# Fitting a nanobody to the strands of a DUF1579 protein

How do you get a grip on a surface made mostly of β-strands? The site on our target, a DUF1579 domain-containing protein from Cytophagales, posed that problem. Leucines, isoleucines and aromatic rings offered nonpolar surface to cover, but among them lay charged side chains and backbone groups, which are costly to bury without a partner.

The target sequence: MKNLLLICILLGSVSPANAQETSNPAIEKLAFLEGKWTGPAWISLGPNNSKTLTQKEDVQLMLNKNVLHVEGIGSENGKVLFHALGIISYNKQTEKYNFRAYRETGLSVDAYFIPKGEKWIEWGFDIGNGAKVKYNIRINEKGQWHEVGEFSPDGNKWYKNFEMTLDKTI

The starting nanobody: QVQLQESGGGLVQAGGSLRLSCAASGNTLDLTLLGWYRQAPGKEREFVAAIPASGIAGYADSVKGRFTISRDNAKNTVYLQMNSLKPEDTAVYYCASILSNYWGQGTQVTVSS

Co-folded model of the target and the binder:
């Protein structure tokens, strides 16, 4: 009898003609990632064994520049072997970014997402009892998206297992 | 896209040992970080151990020093050697592809006093 219709009506009653677009400066600081990117992604498969994919990243500022949307696709010989979606937002109350990532496998994770300096992002998550993964994104001097991924069994020692170098294509 | 099949569970007396195996197949990218989780009745599934393709393993504190995870990359098989077993180790043990959310069907381990 009550409440659900009011929520729908309230959302529908906002007039776009008089609304002032409001963006989040914390998300706008990530605009250096916006665009389409492609390049090799190296993945360790064990001692002296690895695979290189063609990686594509599509990064968009969405929802009045309050959300960063990231879609990554890794392929080999035209076959997609990796597909992920990430949503980054900023919580002004906690002063922290939120990063929810999804894979084509049904995996979803809540990752930390921390700007570490000029065009430098660290993100990662725990996999249990101190075992962790982390990734560092930097834009290098050639303007390339360089990303290194690492595993730690205990949070202290870190072992590289991923590296990509992407060129901006749009 | 990934299949995981556990074996080697069973009934064992406290202080005993058991060796679990997990045969893995499918997309090799999803086999790079494998592990074991366990779930006791009425509890949430909990982390036991993880092993990347490099072989450098991580463990939950509750099993460190008693359990050893290992892998054979040629066979895509992961092992959990469980020594000095305690009744609190009783659970269904699941093999997992950690970065893809694929799980095996589980194997029961029961440790009697």
């Amino acid at each position: 009898m009550k409440n659900l219709l009011l929520i729908c009506i309230l959302l529908g009653s906002v007039s776009p003609a008089n609304a002032q677009e409001t963006s989040n400066p914390a998300i706008e600081k990530l605009a250096f990632l916006e665009g389409k990117w492609t390049g090799p992604a190296w993945i360790s498969l064990g001692p002296n064994n690895s695979k290189t994919l063609t990686q594509k990243e599509d990064v968009q500022l969405m929802l009045n520049k309050n959300v960063l949307h990231v879609e990554g696709i890794g392929s080999e010989n035209g076959k997609v072997l990796f597909h992920a979606l990430g949503i980054i937002s900023y919580n002004k109350q906690t002063e922290k970014y939120n990063f929810r990532a999804y894979r084509e496998t049904g995996l979803s994770v809540d990752a930390y997402f921390i700007p570490k300096g000029e065009k430098w992002i660290e993100w990662g998550f725990d996999i249990g009892n101190g075992a962790k993964v982390k990734y560092n994104i930097r834009i290098n001097e050639k303007g390339q998206w360089h990303e290194v991924g690492e595993f730690s069994p205990d949070g202290n020692k870190w072992y590289k297992n991923f590296e990509m170098t992407l060129d901006k294509t749009i | 896209q990934v299949q995981l099949q556990e074996s080697g569970g069973g009934l064992v007396q406290a202080g005993g040992s058991l060796r679990l195996s997990c045969a893995a197949s499918g997309n090799t990218l999803d086999l790079t970080l494998l592990g074991w989780y366990r779930q006791a009745p009425g509890k949430e599934r909990e982390f036991v151990a993880a092993i990347p393709a490099s072989g450098i393993a991580g463990y939950a504190d509750s099993v460190k020093g008693r359990f050893t995870i290992s892998r054979d990359n040629a066979k895509n098989t992961v092992y959990l050697q469980m020594n000095s077993l305690k009744p609190e180790d009783t659970a269904v043990y699941y093999c997992a592809s950690i970065l893809s959310n694929y799980w095996g069907q589980g194997t029961q381990v029961t440790v009697s006093s």

Residues are numbered sequentially along each chain, without an antibody numbering scheme. Every structure and binding outcome here came from computation rather than experiment.

At the start, the binder's CDR1 lay near target I43 and L81, with binder D30 forming a salt bridge to target R103. CDR2 reached target F151, P153 and Y159, while CDR3 ran past T105, L107 and I127. Framework residues met the target around I127 and N129. Each trial made a change in the best design so far, which I will call the parent.

## CDR3 and CDR1

We began with I98→L in CDR3, and the resulting binder was predicted to be about as tight as the parent. The isoleucine had rested against target I127, and the leucine did the same. These side chains differ only in where they branch, and this contact apparently accepted either shape. The parent stayed.

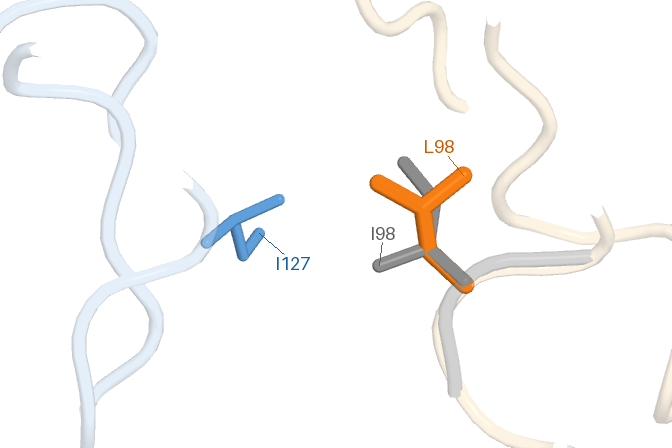
I98→L beside target I127, with the old side chain in gray, the new one in orange and target residues in blue. Dashes in these pictures mark polar contacts in a single prediction; the text counts only contacts that most of the models share.

The T32→P variant, in CDR1, was predicted to be a far weaker binder. Threonine had only grazed target I43, S44 and L45, whereas proline settled against I43. Elsewhere, despite some new contacts, binder L33 lost target I127, I56 lost P153, and L99 lost its backbone hydrogen bond to R103. Proline restricts the backbone and removes an amide hydrogen, so it may have disturbed how the whole binder sat. Threonine was retained.

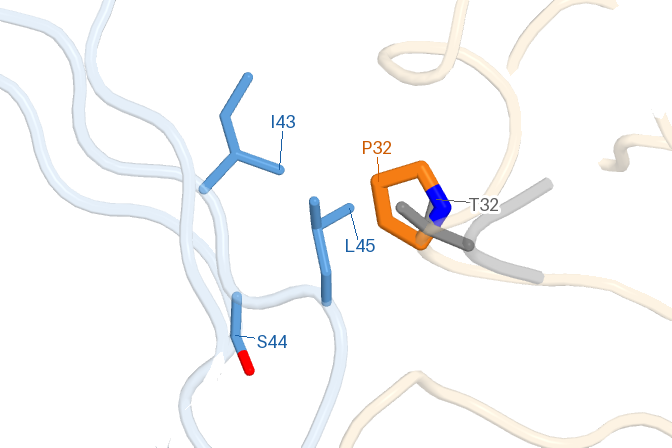
T32→P with target I43, S44 and L45.

For T28→F, also in CDR1, the computed verdict was beneficial. The threonine had hardly reached target L45 and K51. The phenyl ring lay against both, and against L53 and L81 as well, while binder L29 shifted from target L81 to F82. Those leucines and the hydrocarbon stem of the lysine make a natural bed for a ring, and covering it probably explained the gain. This design became the parent.

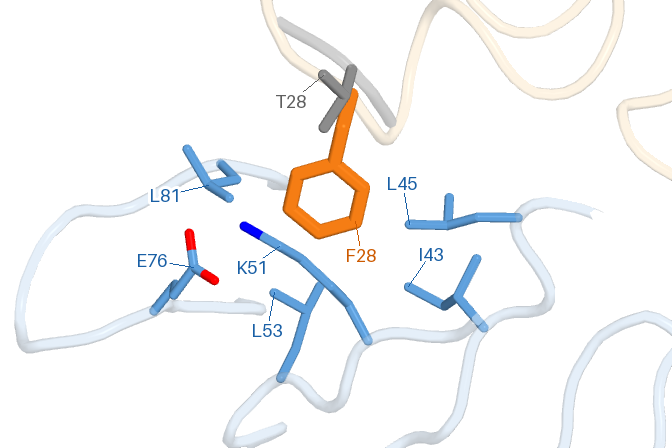
T28→F with target I43, L45, K51, L53, E76 and L81.

When the neighboring position took L29→V, predicted binding went up. Leucine had touched target I43 and F82, and the shorter valine met L81 instead. Binder F47 gained target I127 and A131, and L99 gained V133, although CDR3 gave up backbone hydrogen bonds to R103 and T105. Perhaps a smaller residue beside the new ring let the binder settle into better nonpolar contact. The valine was carried forward along with F28.

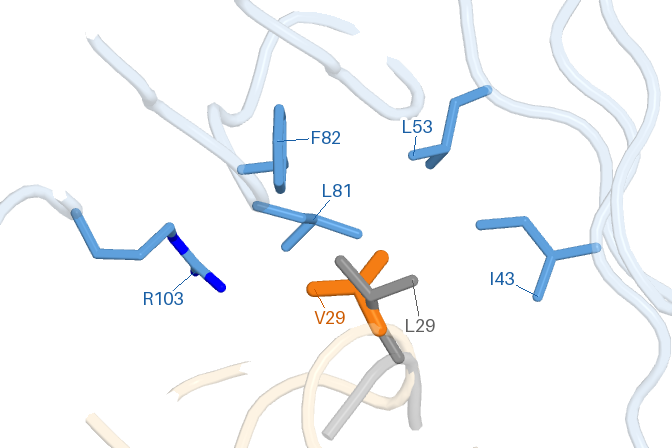
L29→V with target I43, L53, L81, F82 and R103.

## Around target F151 and P153

Tested in CDR2, I56→V came out about level with the parent in the prediction. Isoleucine had leaned on target Y159, and valine touched both Y159 and P153. Either branched side chain seemed able to cover these rings, and the added contact brought no clear advantage. Isoleucine stayed.

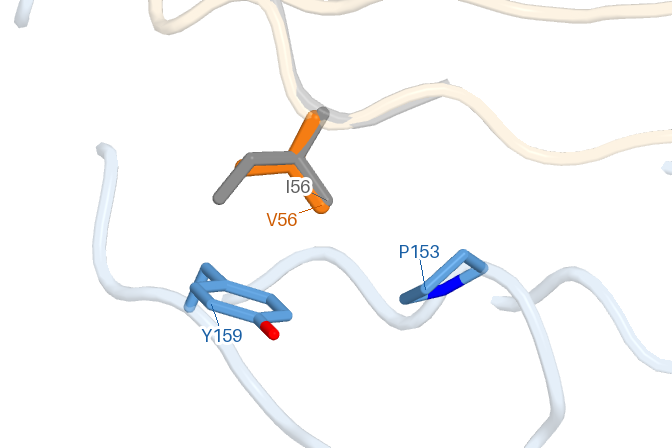
I56→V with target P153 and Y159.

Next came L33→F in CDR1, which gave a binder predicted to be looser than the parent. Leucine had sat against target F151, and phenylalanine extended to I127 and V133 too. But binder F47 lost target I127 and A131, and L99 lost V133. Notice that the ring took up some of the very surface those residues had covered. It may simply have crowded them out, and the change was dropped.

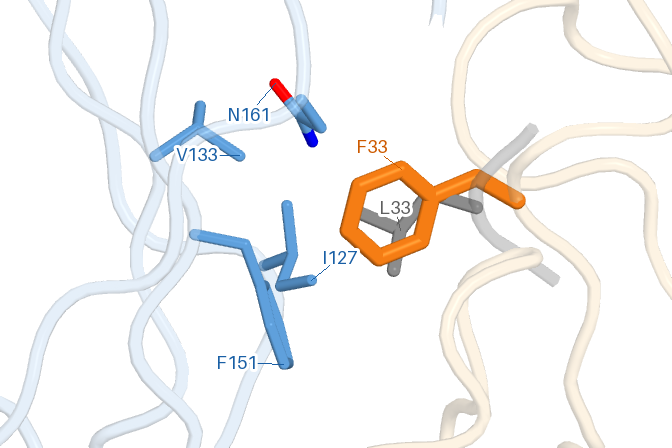
L33→F with target I127, V133, F151 and N161.

The G58→T variant, in CDR2, was modelled as much the weaker binder. Glycine had made only glancing contact with target F151 and P153. Threonine met A131 and P153 and hydrogen-bonded to the P153 backbone, which sounds attractive. However, binder L33 lost target F151, F47 lost I127, and Y37 lost its hydrogen bond to the I127 backbone. The branched side chain plausibly acted as a wedge, making local contacts while prying others apart. Glycine remained.

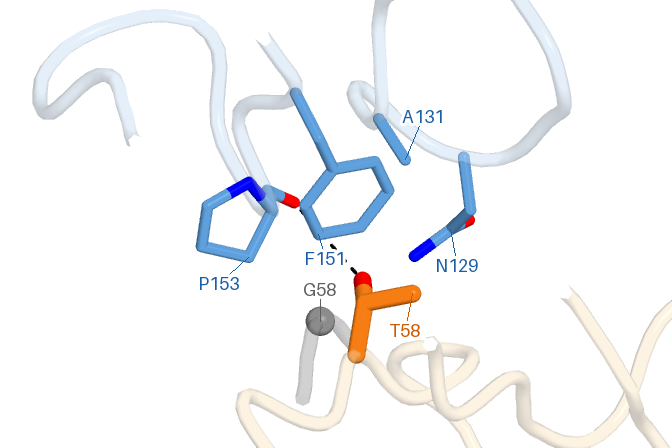
G58→T with target N129, A131, F151 and P153.

The computed verdict on P52→L, in the same loop, was favorable. Proline had touched target F151, and leucine kept that contact while reaching N161. Binder A50 and I56 also closed onto F151, and V29 met target I43, though L99 left F125. The gain could have come from the longer side chain or from freeing the backbone of proline's ring, and this trial alone could not separate the two. Leucine joined F28 and V29 in the parent.

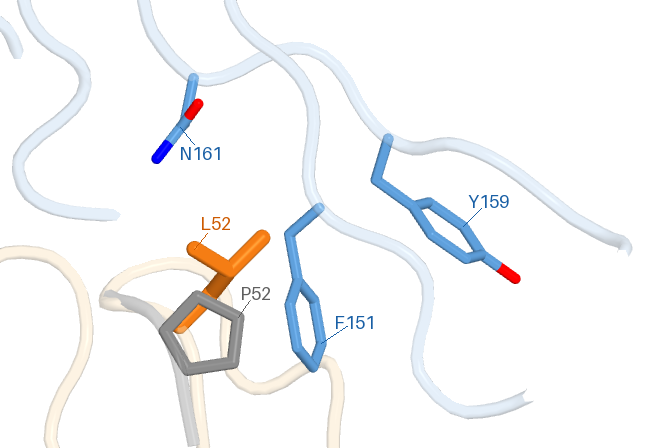
P52→L with target F151, Y159 and N161.

With L33→Q, predicted binding went down sharply. Where leucine had rested on target F151, glutamine only skimmed I127, V133 and N161. Binder A50 also lost F151, and L52 lost N161. CDR3 recovered its backbone hydrogen bond to target R103, but that was no rescue. A polar amide probably suited this nonpolar spot poorly. Taken with the phenylalanine result, this suggested that both size and hydrophobicity mattered at position 33, and leucine was kept.

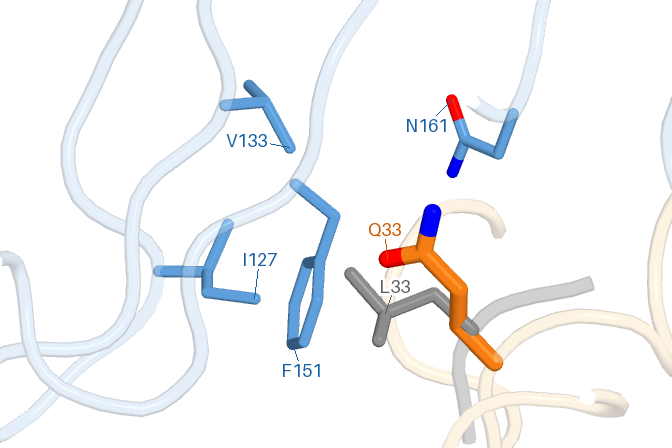
L33→Q with target I127, V133, F151 and N161.

## Along CDR2 and across to CDR3

A53→G came out roughly even with the parent in the calculation. The alanine methyl had touched target L45, while glycine merely brushed L45, G46 and P47. New contacts appeared elsewhere, including binder F28 with target E76 and T32 with I43. Either the methyl contributed little or these made up for it. The parent kept its alanine.

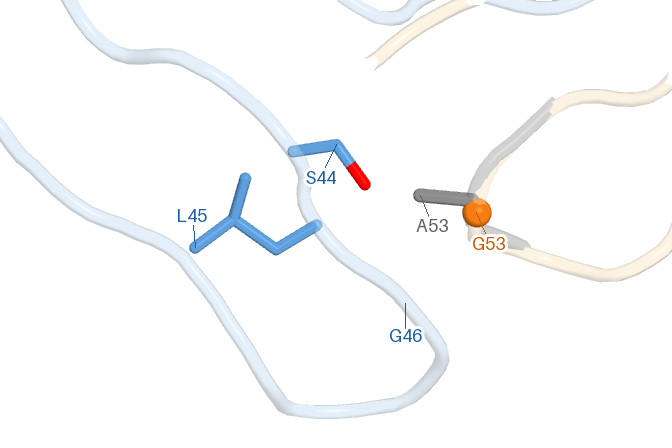
A53→G with target S44, L45 and G46.

Evaluating A57→E gave a binder expected to be about as tight as the parent. Both alanine and glutamate lay at the fringe of target P153, with hardly any contact. The new charge presumably stayed in water, where it neither found a partner nor paid for burial. It was not adopted.

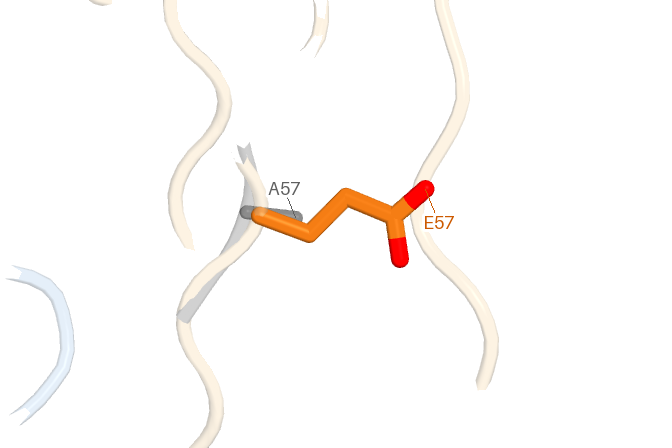
A57→E, with no target residue close enough to be drawn.

The Y59→L variant was predicted to be neither stronger nor weaker to any clear degree. Tyrosine had made no lasting contact with the target, and leucine only just approached target N129. With so little surface engaged, exchanging an aromatic side chain for an aliphatic one apparently mattered little, and tyrosine stayed.

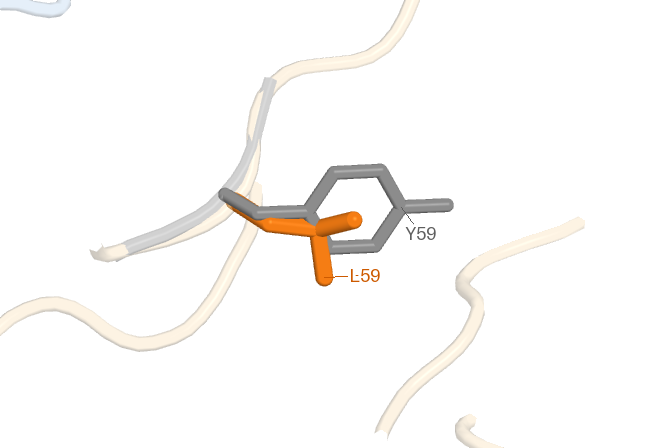
Y59→L, with no target residue near enough to be shown.

For L52→S, the computed verdict was inconsequential. Serine kept the contact with target F151 and gave up the one with N161. That helps us interpret the earlier gain at this position. If a small polar residue could match leucine, then leucine's reach and hydrophobicity were unlikely to be the main cause, and release from proline became the better inference. Leucine remained in the parent.

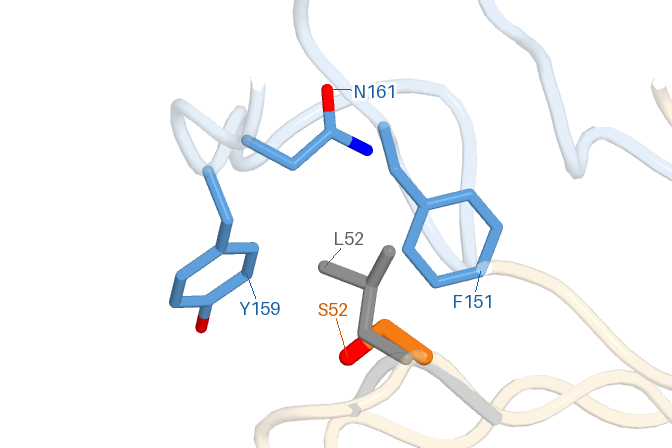
L52→S with target F151, Y159 and N161.

When Y102→L was made in CDR3, predicted binding essentially stayed put. Tyrosine had lain against target L107, and leucine took over that contact. Ordinary nonpolar surface seemed sufficient here, with no evident need for the ring or its hydroxyl. The parent was unchanged.

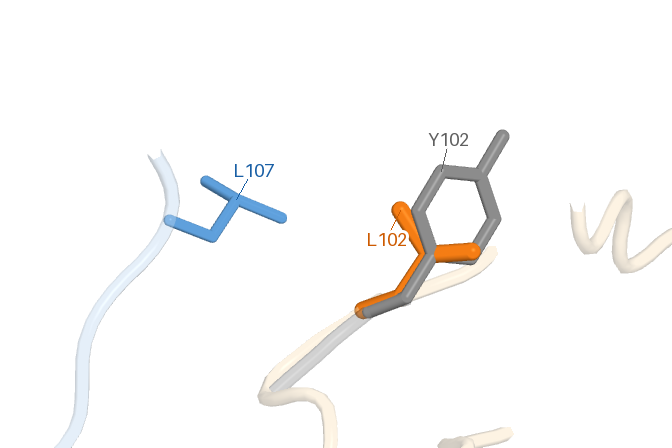
Y102→L beside target L107.

## CDR2 beside target F151

G58→A came out about level with the parent in the modelling. Glycine had scarcely met target F151 and P153, and alanine's methyl now rested on P153. Binder A50 lost target F151 while L99 regained F125, but the contacts of L33, Y37 and F47 that threonine had disrupted survived. There appeared to be room for a methyl here, though not for threonine's branch. Glycine stayed.

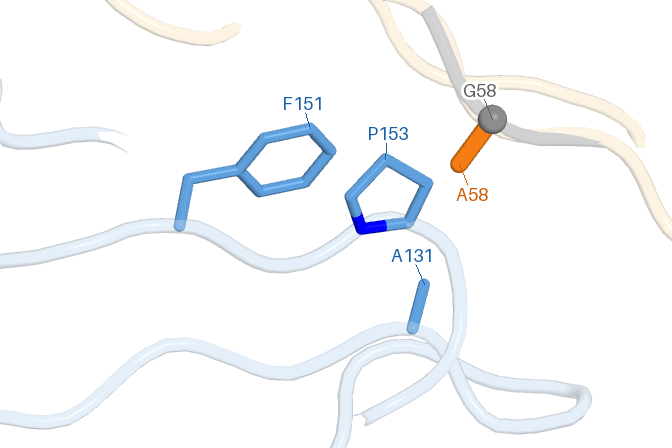
G58→A with target A131, F151 and P153.

With L52→F, the resulting binder was predicted to be looser than the parent. The ring kept leucine's contacts with target F151 and N161 and added S44. Meanwhile binder A50 lost F151, and framework N73 lost a hydrogen bond to the backbone of target L45. The extra bulk probably displaced its neighbors, outweighing any benefit of a proline-free backbone. The change was not kept.

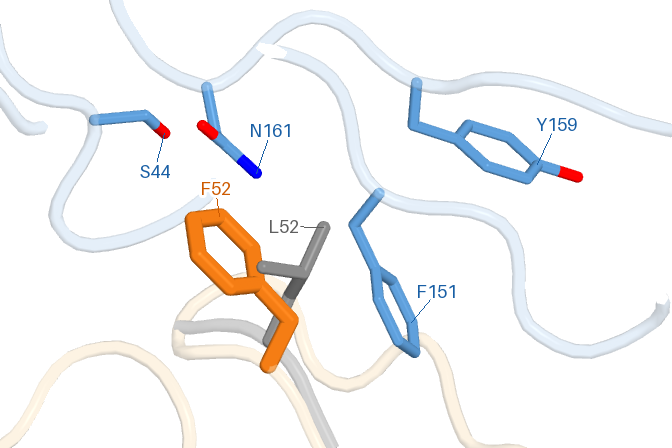
L52→F with target S44, F151, Y159 and N161.

The L52→I variant was computed to hold the target about as well as the parent did. Isoleucine touched target F151 but no longer N161, while binder L99 gained target F125 and N101 lost V109. As with serine, the N161 contact looked dispensable, and a side chain of modest size sufficed. Leucine was retained.

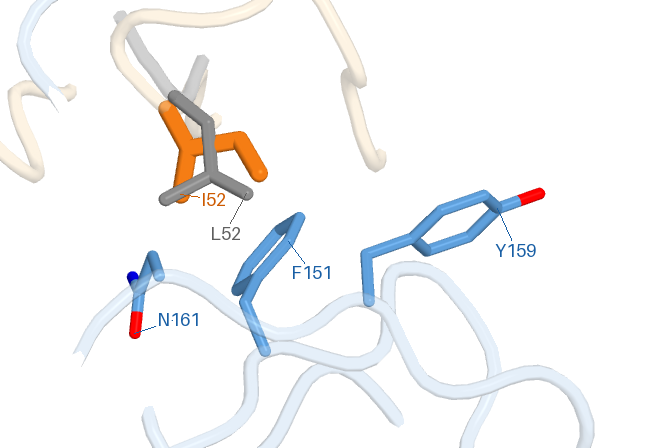
L52→I with target F151, Y159 and N161.

## What this target wants

The best design overall was T28→F + L29→V + P52→L, and it was predicted to bind far better than the starting nanobody, with a confidently modelled interface.

Its sequence: QVQLQESGGGLVQAGGSLRLSCAASGNFVDLTLLGWYRQAPGKEREFVAAILASGIAGYADSVKGRFTISRDNAKNTVYLQMNSLKPEDTAVYYCASILSNYWGQGTQVTVSS

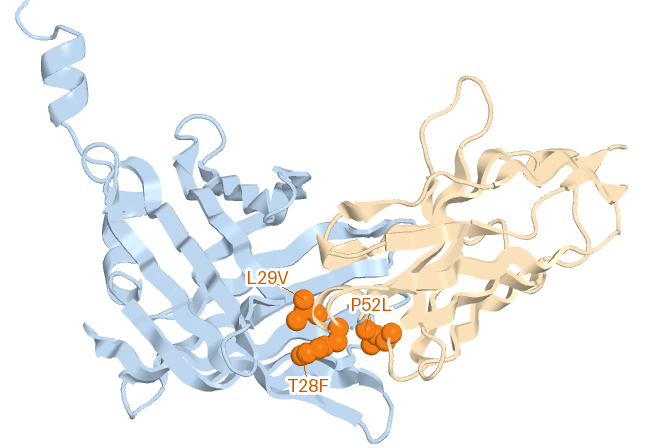
The final complex, with the target in pale blue, the binder in pale orange and the side chains that differ from the start as orange spheres.

So what should you take away? The predictions favored covering two largely nonpolar patches with side chains of the right size. On the patch formed by target I43, L45, K51, L53 and L81, they favored a phenyl ring at binder position 28 with a compact valine at 29. Around target F151, they favored leucine at 33, a small or medium residue such as serine, leucine or isoleucine at 52, and glycine or alanine at 58. Either isoleucine or valine served at 56.

Binder F47, the Y37 hydrogen bond to the target I127 backbone, and the D30 salt bridge to target R103 also supported the final model, although those residues were never changed. Positions 53, 57, 59, 98 and 102 tolerated the substitutions tried, without a predicted gain.

The predictions argued against proline at 32, proline or phenylalanine at 52, phenylalanine or glutamine at 33, and threonine at 58. Several of these made new contacts of their own while their neighbors lost theirs. On this target, the predictions favored side chains that covered open nonpolar surface without crowding the rest of the interface.